Side-chain recognition between a nanobody and a DinI family protein

The target is a DinI family protein from Enterobacterales: MRVEIKIDRRNEKSLPSDGLEQIDRELKKRLNKKYHSTETSTRFATATDIVITGASKDASKVIRKMVEEMFEEADEWLVCEEIEIA

The starting nanobody, numbered sequentially along its chain: QVQLQESGGGLVQAGGSLRLSCKASGIRLVYYVMTWYRQAPGKERELVALISIMEAPKTVDSVKGRFTISRDNVQNTVYLEMNNLKPEDTAVYYCNARLPSKGLNYWGQGTQVTVSS

Folding the sequences together gives this model.
Amino acid sequence: MRVEIKIDRRNEKSLPSDGLEQIDRELKKRLNKKYHSTETSTRFATATDIVITGASKDASKVIRKMVEEMFEEADEWLVCEEIEIA
Amino acid sequence: QVQLQESGGGLVQAGGSLRLSCKASGIRLVYYVMTWYRQAPGKERELVALISIMEAPKTVDSVKGRFTISRDNVQNTVYLEMNNLKPEDTAVYYCNARLPSKGLNYWGQGTQVTVSS
């Protein structure tokens, strides 16, 4: 199966310089707990989207939920560049 | 201690522009769902614009094409650019930060925007 995360390009400044790499790594980590033979990619695009291919209808619903939860928990895995927070 | 501080409000003529800022301390905005709300006298607080990592910047239909929400991770600040302002946009504008996974919800103090005809 293949899961692609598209991030709206307008969010690029909101992410650390390696933000796409971190997202892809976390997605792989979560998918591999439940599925085998997964391919992932993450890129900037003109609109945010989740593209799933090679998965059943039920698996696609689970994966979309998994991605949503992943981003709601971003403070646990997304490491932003150090800045002073005053 | 978490604080959201709005600024940039004021009095402006119809057709004019303002840029609101919401600077955060004590939290990193990148992790939060950031929303601008507004409340006119005698009305309910209404959503104006929203931005998060996952969701594209969104604005409600009444301000579509006139208002733009954006975020700057380095400045830890969310902006609302308001163009072609109308008297109907007169309200107190509030910044909100939510982290649903942890049940966190923070509000700023609000900034007054007044649009004269």

All structures here are computed, and every verdict on binding is a prediction drawn from them, not a measurement.

The binder bearing p.Arg28Ile and p.Tyr31His in CDR1 and p.Met54Leu in CDR2 is predicted to engage the target more tightly than the starting design does. Arg28 meets only target Ile83, whereas Ile28 also reaches Cys80 and Ile85, a patch suited to a nonpolar side chain. His31 gives up target Cys80 but keeps tyrosine's hydrogen bond to the Leu78 backbone. Leu54 stays against target Thr48 and Phe71, trading Ile50 and Val67 for Glu68. No substitution can take sole credit, and together they form the running best.

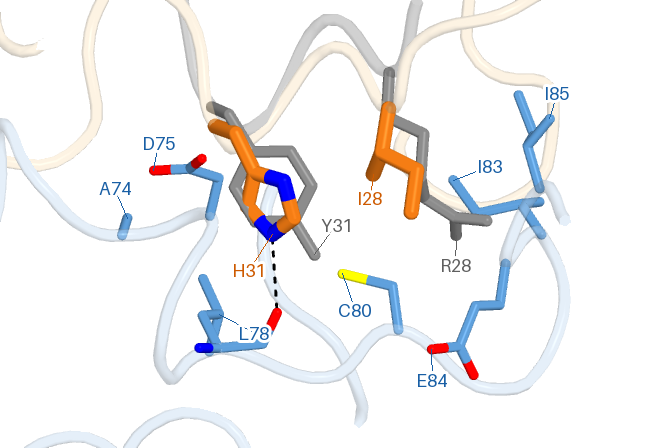
The p.Tyr31His and p.Arg28Ile substitutions near target Leu78, Cys80 and Ile83, with old side chains gray, new ones orange and target residues blue. Throughout, dashed lines are the polar contacts of just the one model drawn; some don't hold up in repeat predictions, and the text doesn't count them.

Combining p.Ile27Val (CDR1), p.Ser52Asn (CDR2) and p.Leu99Gln (CDR3) may render the binder less potent than the running best. In the parent, Ile27 grazes target Ile85, Ser52 makes a backbone hydrogen bond with Asn11, and Leu99 rests against Asp75. The variant has no reliable modelled placement, so the cause remains open.

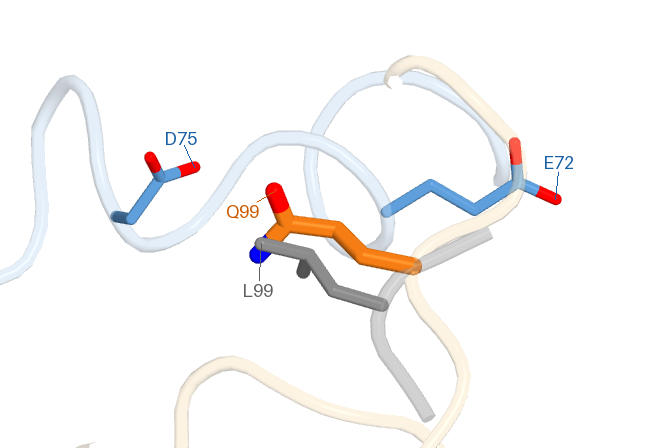
The p.Leu99Gln substitution beside target Glu72 and Asp75.

Incorporating p.Val30Gln and p.His31Arg into CDR1 is expected to reduce affinity sharply. Val30 lies against target Ser14 and Leu78, while His31 fits among Ala74, Asp75 and Leu78. Longer, polar side chains may suit this close packing poorly, although the variant's pose is too uncertain to confirm it.

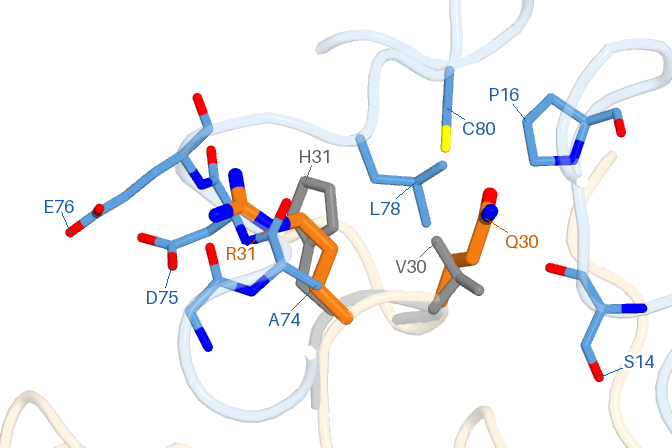
The p.His31Arg and p.Val30Gln substitutions laid onto the earlier pose, near target Ser14, Asp75 and Leu78.

In the variant with p.Gly26Glu and p.Ile27Lys in CDR1, the modelled interaction is weakened. Both original residues only brush target Ile85; Glu26 finds no steady partner and Lys27 merely skims Glu82. The binder shifts, gaining contacts with target Ser14 and Trp77, but its Ile28, Val30 and His31 lose Cys80, Leu78 and Ala74, respectively. Peripheral charges seem to unsettle the loop's more useful packing.

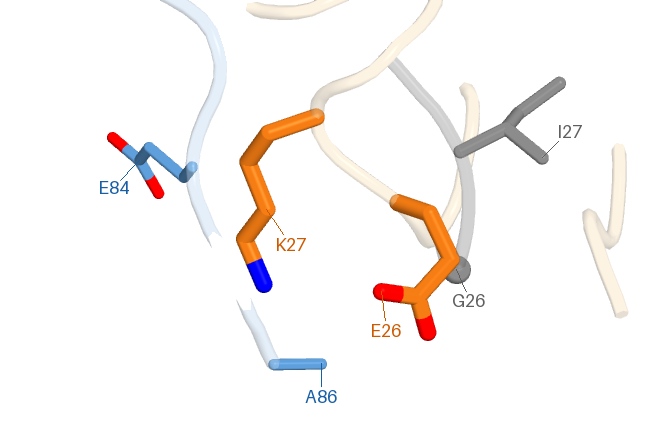
The p.Ile27Lys and p.Gly26Glu substitutions near target Glu84 and Ala86, with the old binder laid onto the new pose.

If p.Leu54Phe (CDR2) and p.Ser101Phe (CDR3) are engineered into this binder, the target is predicted to find it a much looser partner. Leu54 sits among target Thr48, Glu68 and Phe71, and Ser101 hydrogen-bonds to the Glu72 backbone. A ring could crowd the first site and would remove the hydroxyl at the second, but no dependable pose emerges to test either idea.

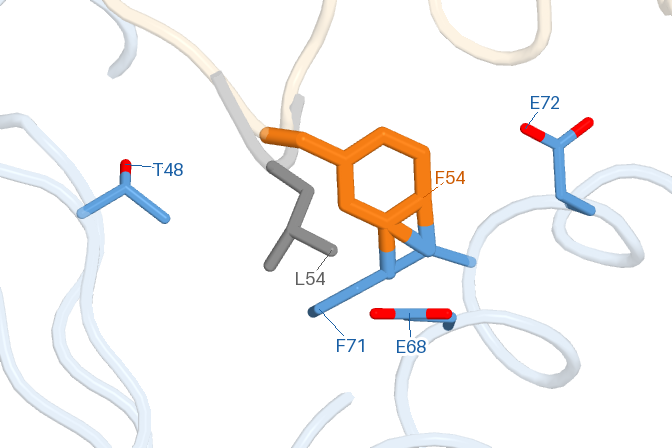
The p.Leu54Phe substitution among target Thr48, Glu68 and Phe71.

The model suggests that p.Ile28Met with p.His31Leu leaves affinity far lower than before. Methionine replaces the branched side chain covering target Cys80, Ile83 and Ile85 with a flexible one, and leucine cannot offer a side-chain hydrogen bond to the Leu78 backbone. Either could matter; the variant cannot be placed with confidence.

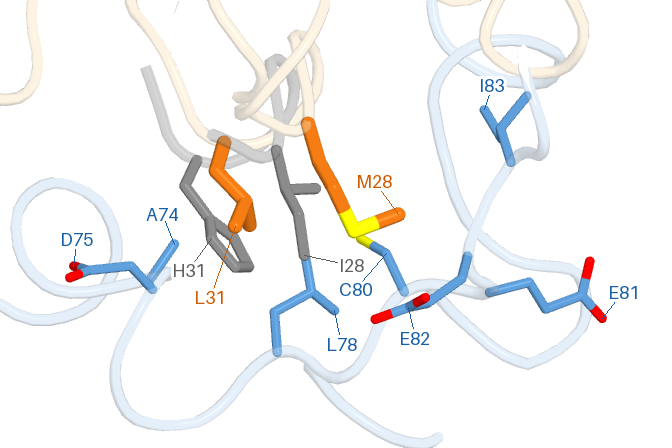
The p.His31Leu and p.Ile28Met substitutions near target Leu78, Cys80 and Ile83.

The binder bearing p.Ser101Lys in CDR3 is predicted to engage the target more tightly than the running best does. Serine's hydrogen bond to the backbone of target Glu72 gives way to packing and a salt bridge with Glu73. A long, positive side chain plausibly complements this acidic helix. Binder His31 also gains a hydrogen bond to the target's Ala74 backbone, and framework Val74 pairs backbones with target Glu84, although Leu54 loses its bond to Thr48. Lys101 joins the running best.

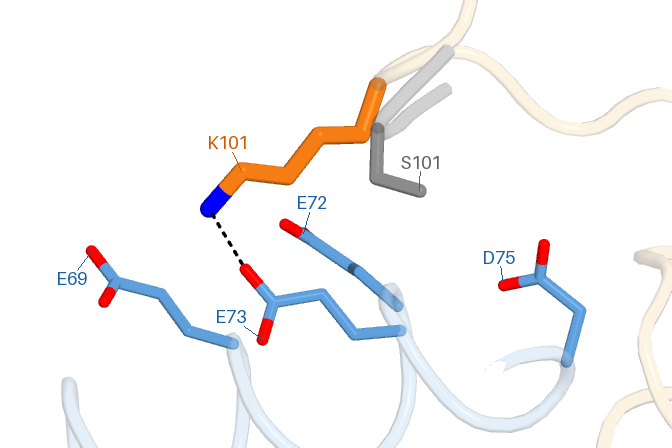
The p.Ser101Lys substitution facing target Glu69, Glu72, Glu73 and Asp75.

The CDR2 substitution p.Glu55Thr may render the binder less potent than the running best. Both residues make the same backbone hydrogen bond with target Asn11. Farther away, binder Lys102 gains packing on target Glu76 while binder Val74 loses its backbone bond with Glu84. That loss may contribute, but the local contacts offer no explanation.

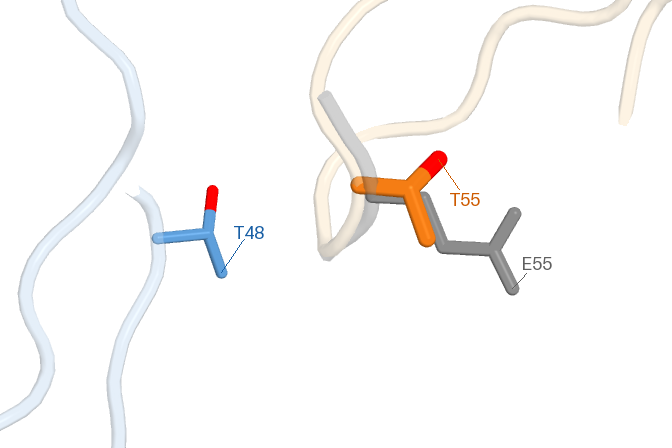
The p.Glu55Thr substitution near target Thr48.

Incorporating p.Leu99Lys into CDR3 is expected to reduce affinity greatly. Leucine's packing against target Asp75 becomes a salt bridge, but binder Lys101 loses its hold on Glu73, and His31 its bond to the Ala74 backbone. With the binder's Lys102 already paired to Asp75, another lysine seems to disrupt more than it adds.

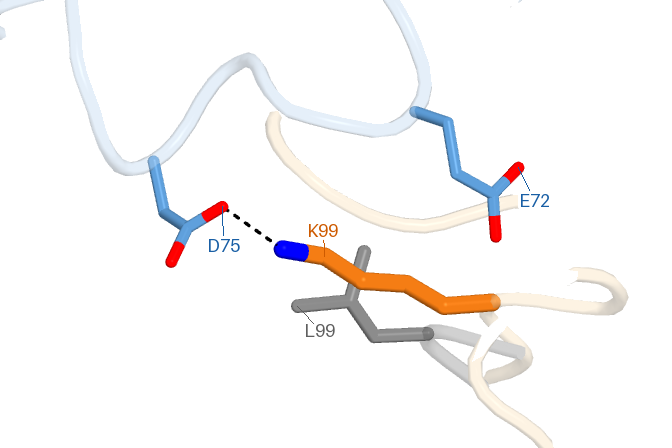
The p.Leu99Lys substitution beside target Glu72 and Asp75.

In the p.His31Lys variant, the modelled interaction is severely weakened. His31 hydrogen-bonds to the backbones of target Ala74 and Leu78 and packs against both and Asp75; the lysine variant yields no trustworthy pose. As the only substitution, it suggests that a flexible positive side chain cannot stand in for the compact polar ring, even beside an aspartate.

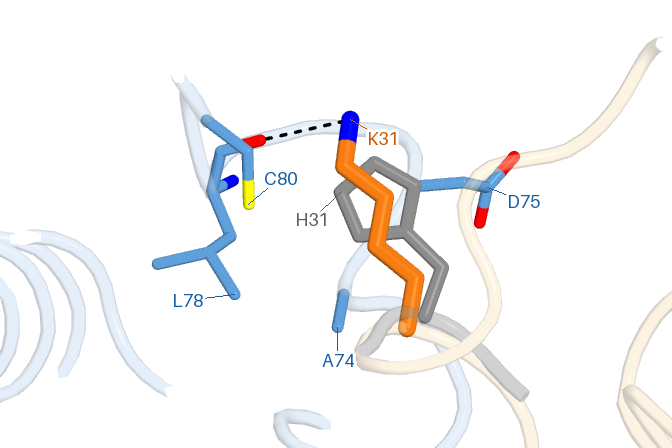
The p.His31Lys substitution among target Ala74, Asp75, Leu78 and Cys80.

With p.Pro57Gln (CDR2) and p.Leu99Asn (CDR3) engineered in, the binder is predicted to be a far looser partner. Pro57 rests on target Arg10, and Leu99 on Asp75. Polar amides replace both nonpolar side chains, and losing proline may also slacken CDR2, but the complex is too uncertain to apportion blame.

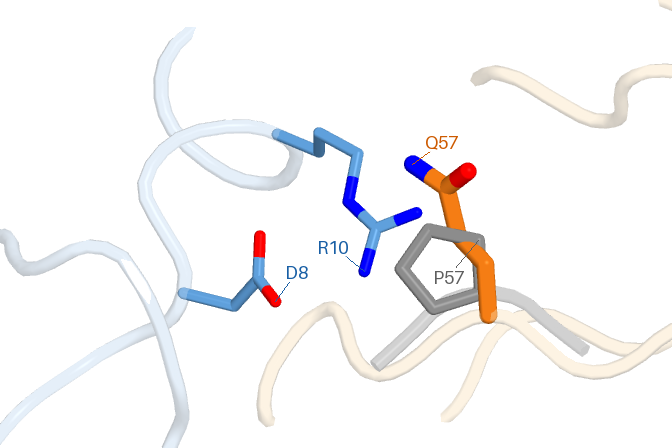
The p.Pro57Gln substitution laid onto the earlier pose, near target Asp8 and Arg10.

The model suggests that p.Met34Ser in CDR1, together with p.Glu55Thr, leaves affinity far higher than before. Neither Met34 nor Ser34 steadily touches the target, Thr55 retains the backbone bond with target Asn11, and binder Val30 loses contact with Ser14. Since p.Glu55Thr alone is unfavorable, the difference lies with Ser34, at least alongside Thr55. The contacts do not explain it; position 34 usually faces a nanobody's core, so it may alter how the loops sit. Both substitutions enter the running best.

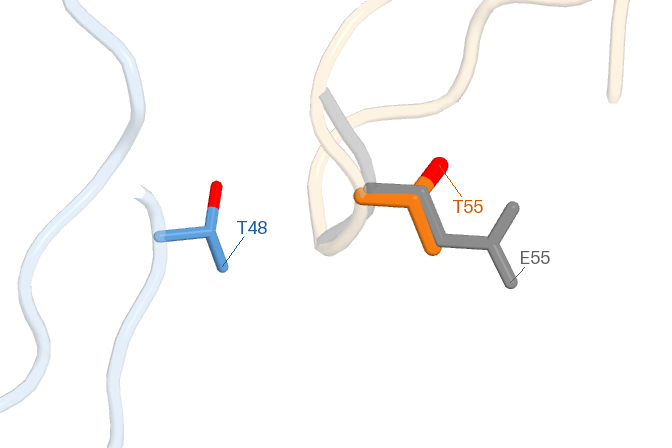
The p.Glu55Thr substitution of this design near target Thr48.

The binder bearing p.Ile51Leu and p.Ile53Trp in CDR2 is predicted to engage the target much less tightly than the running best does. Leu51 abandons target Asn11 and only grazes Ser14. Trp53 keeps isoleucine's contacts with target Leu15 and Phe71 and reaches Ile23, Ala74 and Trp77. However, binder Ser52 loses its bond to Asn11, and Leu54 its packing on Thr48 and Val67, despite new backbone bonds elsewhere. The larger ring may gain its reach by displacing its neighbors.

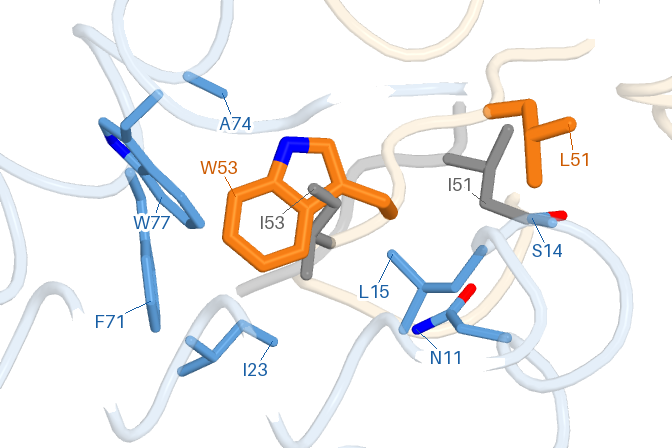
The p.Ile53Trp and p.Ile51Leu substitutions near target Asn11, Leu15, Phe71 and Trp77.

Together, p.Ile53Ser, p.Ala56Pro and p.Leu99Ile may render the binder far less potent. Serine is too small to replace Ile53 against target Leu15 and Phe71, proline constrains the backbone where Ala56 meets target Asp8, and isoleucine reshapes the side chain facing Asp75. Without a credible pose, these remain possible causes only.

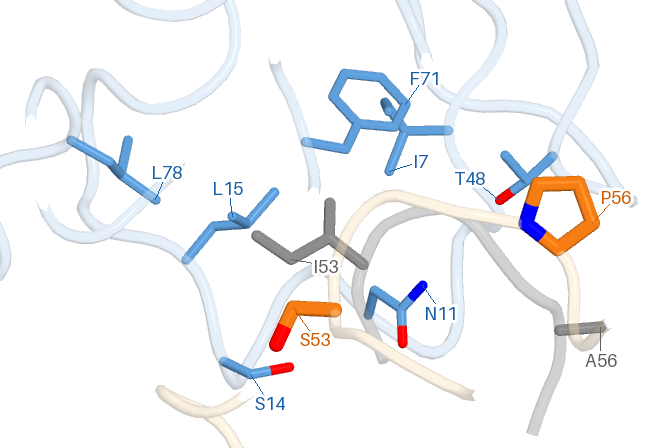
The p.Ile53Ser and p.Ala56Pro substitutions near target Asn11, Leu15 and Phe71.

Incorporating p.Val30Leu (CDR1) and p.Lys102Gly (CDR3) is expected to cut affinity steeply. Val30 fits against target Leu15 and Leu78, where leucine may be too long, and glycine cannot make Lys102's salt bridges with Asp75 and Glu76. The variant finds no convincing placement, and the two effects cannot be separated.

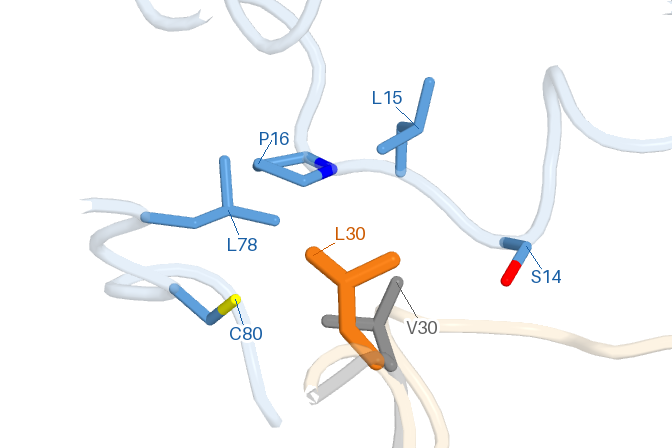
The p.Val30Leu substitution laid onto the earlier pose, near target Leu15 and Leu78.

In the variant with p.Ile51Asn and p.Ile53Tyr, the modelled interaction is greatly weakened. Asn51 only brushes target Asn11. Tyr53 touches target Phe71 and Glu72 but loses Leu15 and the backbone bond with Asn11, while binder Leu54 comes away from Thr48, Val67 and Glu68. Again an aromatic at 53, paired with a change at 51, appears to unseat CDR2.

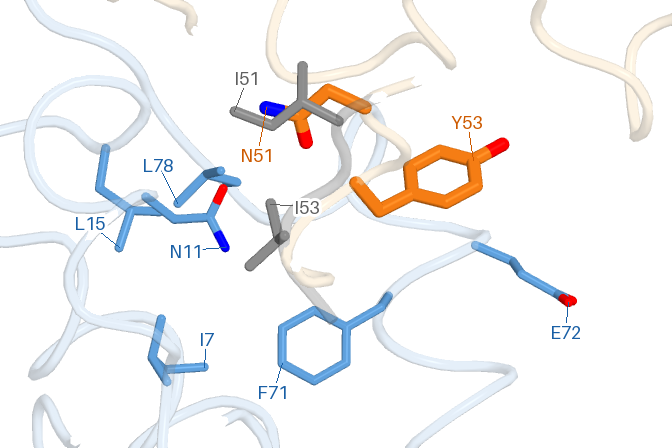
The p.Ile53Tyr and p.Ile51Asn substitutions near target Asn11, Leu15, Phe71 and Glu72.

If p.His31Thr and p.Leu54Met are engineered in, the target is predicted to find the binder a much looser partner. Thr31 keeps histidine's packing but not its hydrogen bond to the backbone of target Leu78, perhaps for lack of reach. Met54 exchanges target Val67 and Glu68 for Ile50. Binder Val30 also loses Leu78, and framework Arg71 and Val74 lose hydrogen bonds with target Ser14 and Glu84, so the disturbance extends beyond the substituted sites.

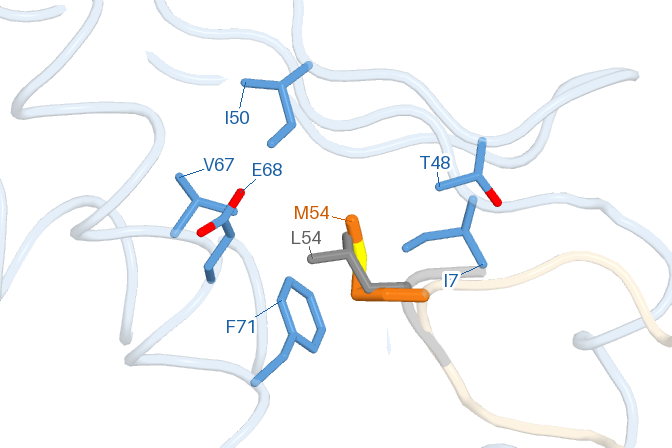
The p.Leu54Met substitution among target Thr48, Ile50, Val67 and Phe71.

The model suggests that p.Ser52Lys with p.Leu99Pro leaves affinity far lower than before. Lysine adds bulk where Ser52 makes its backbone bond with target Asn11, and proline may distort CDR3 where Leu99 meets Asp75. No reliable pose is available to check either inference.

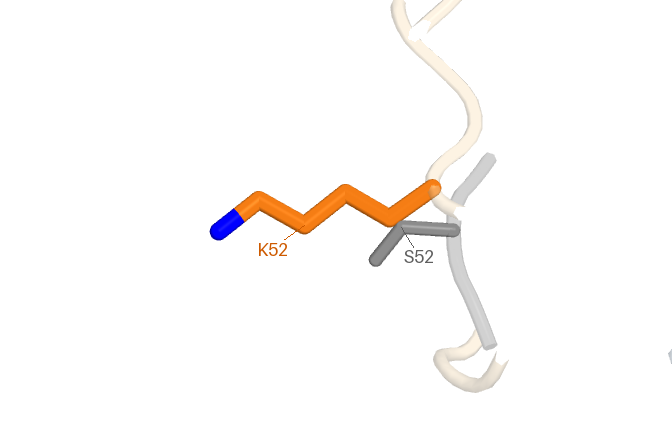
The p.Ser52Lys substitution, with no target residue close enough to be drawn.

The best design overall carries p.Arg28Ile, p.Tyr31His, p.Met34Ser, p.Met54Leu, p.Glu55Thr and p.Ser101Lys. Its interface is confidently modelled, and it is predicted to bind far better than the starting nanobody.

Its sequence is: QVQLQESGGGLVQAGGSLRLSCKASGIILVHYVSTWYRQAPGKERELVALISILTAPKTVDSVKGRFTISRDNVQNTVYLEMNNLKPEDTAVYYCNARLPKKGLNYWGQGTQVTVSS

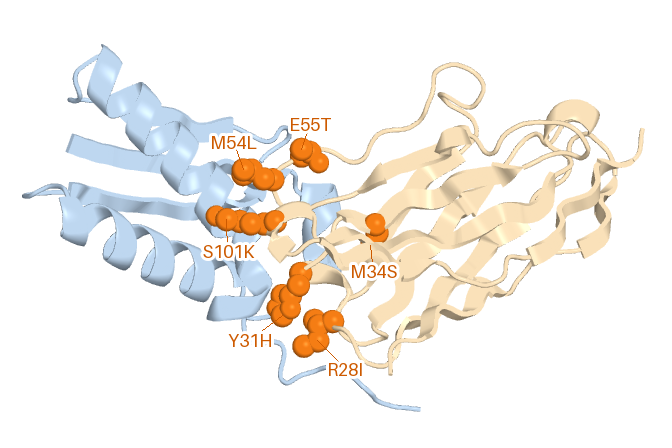
The whole final complex, with the target pale blue, the binder pale orange and side chains that differ from the start as orange spheres.

The predictions favor a binder that covers the target's nonpolar patches with modest aliphatic side chains: Ile28 on target Cys80 and Ile83, Val30 on Leu15 and Leu78, Ile53 on Leu15 and Phe71, and Leu54 on Thr48, Val67 and Phe71. Binder position 31 appears to need a ring that can hydrogen-bond to the target's Leu78 backbone, as histidine does. CDR2 should keep its backbone bonds with target Asn11, and the framework from Arg71 to Asn76 its contacts around target Ser14 and Glu84. The target's acidic Glu73, Asp75 and Glu76 are well met by lysines at binder positions 101 and 102, with leucine retained at 99. Serine at 34 is favored alongside Thr55, despite making no steady contact.

The predictions most clearly discourage lysine at binder positions 31 and 99. Aromatics at 53 or 54, charges at 26 and 27, and new prolines also fare poorly, though only ever in company with another substitution. Against this target, an added contact appears worthwhile only when the surrounding interface largely stays in place.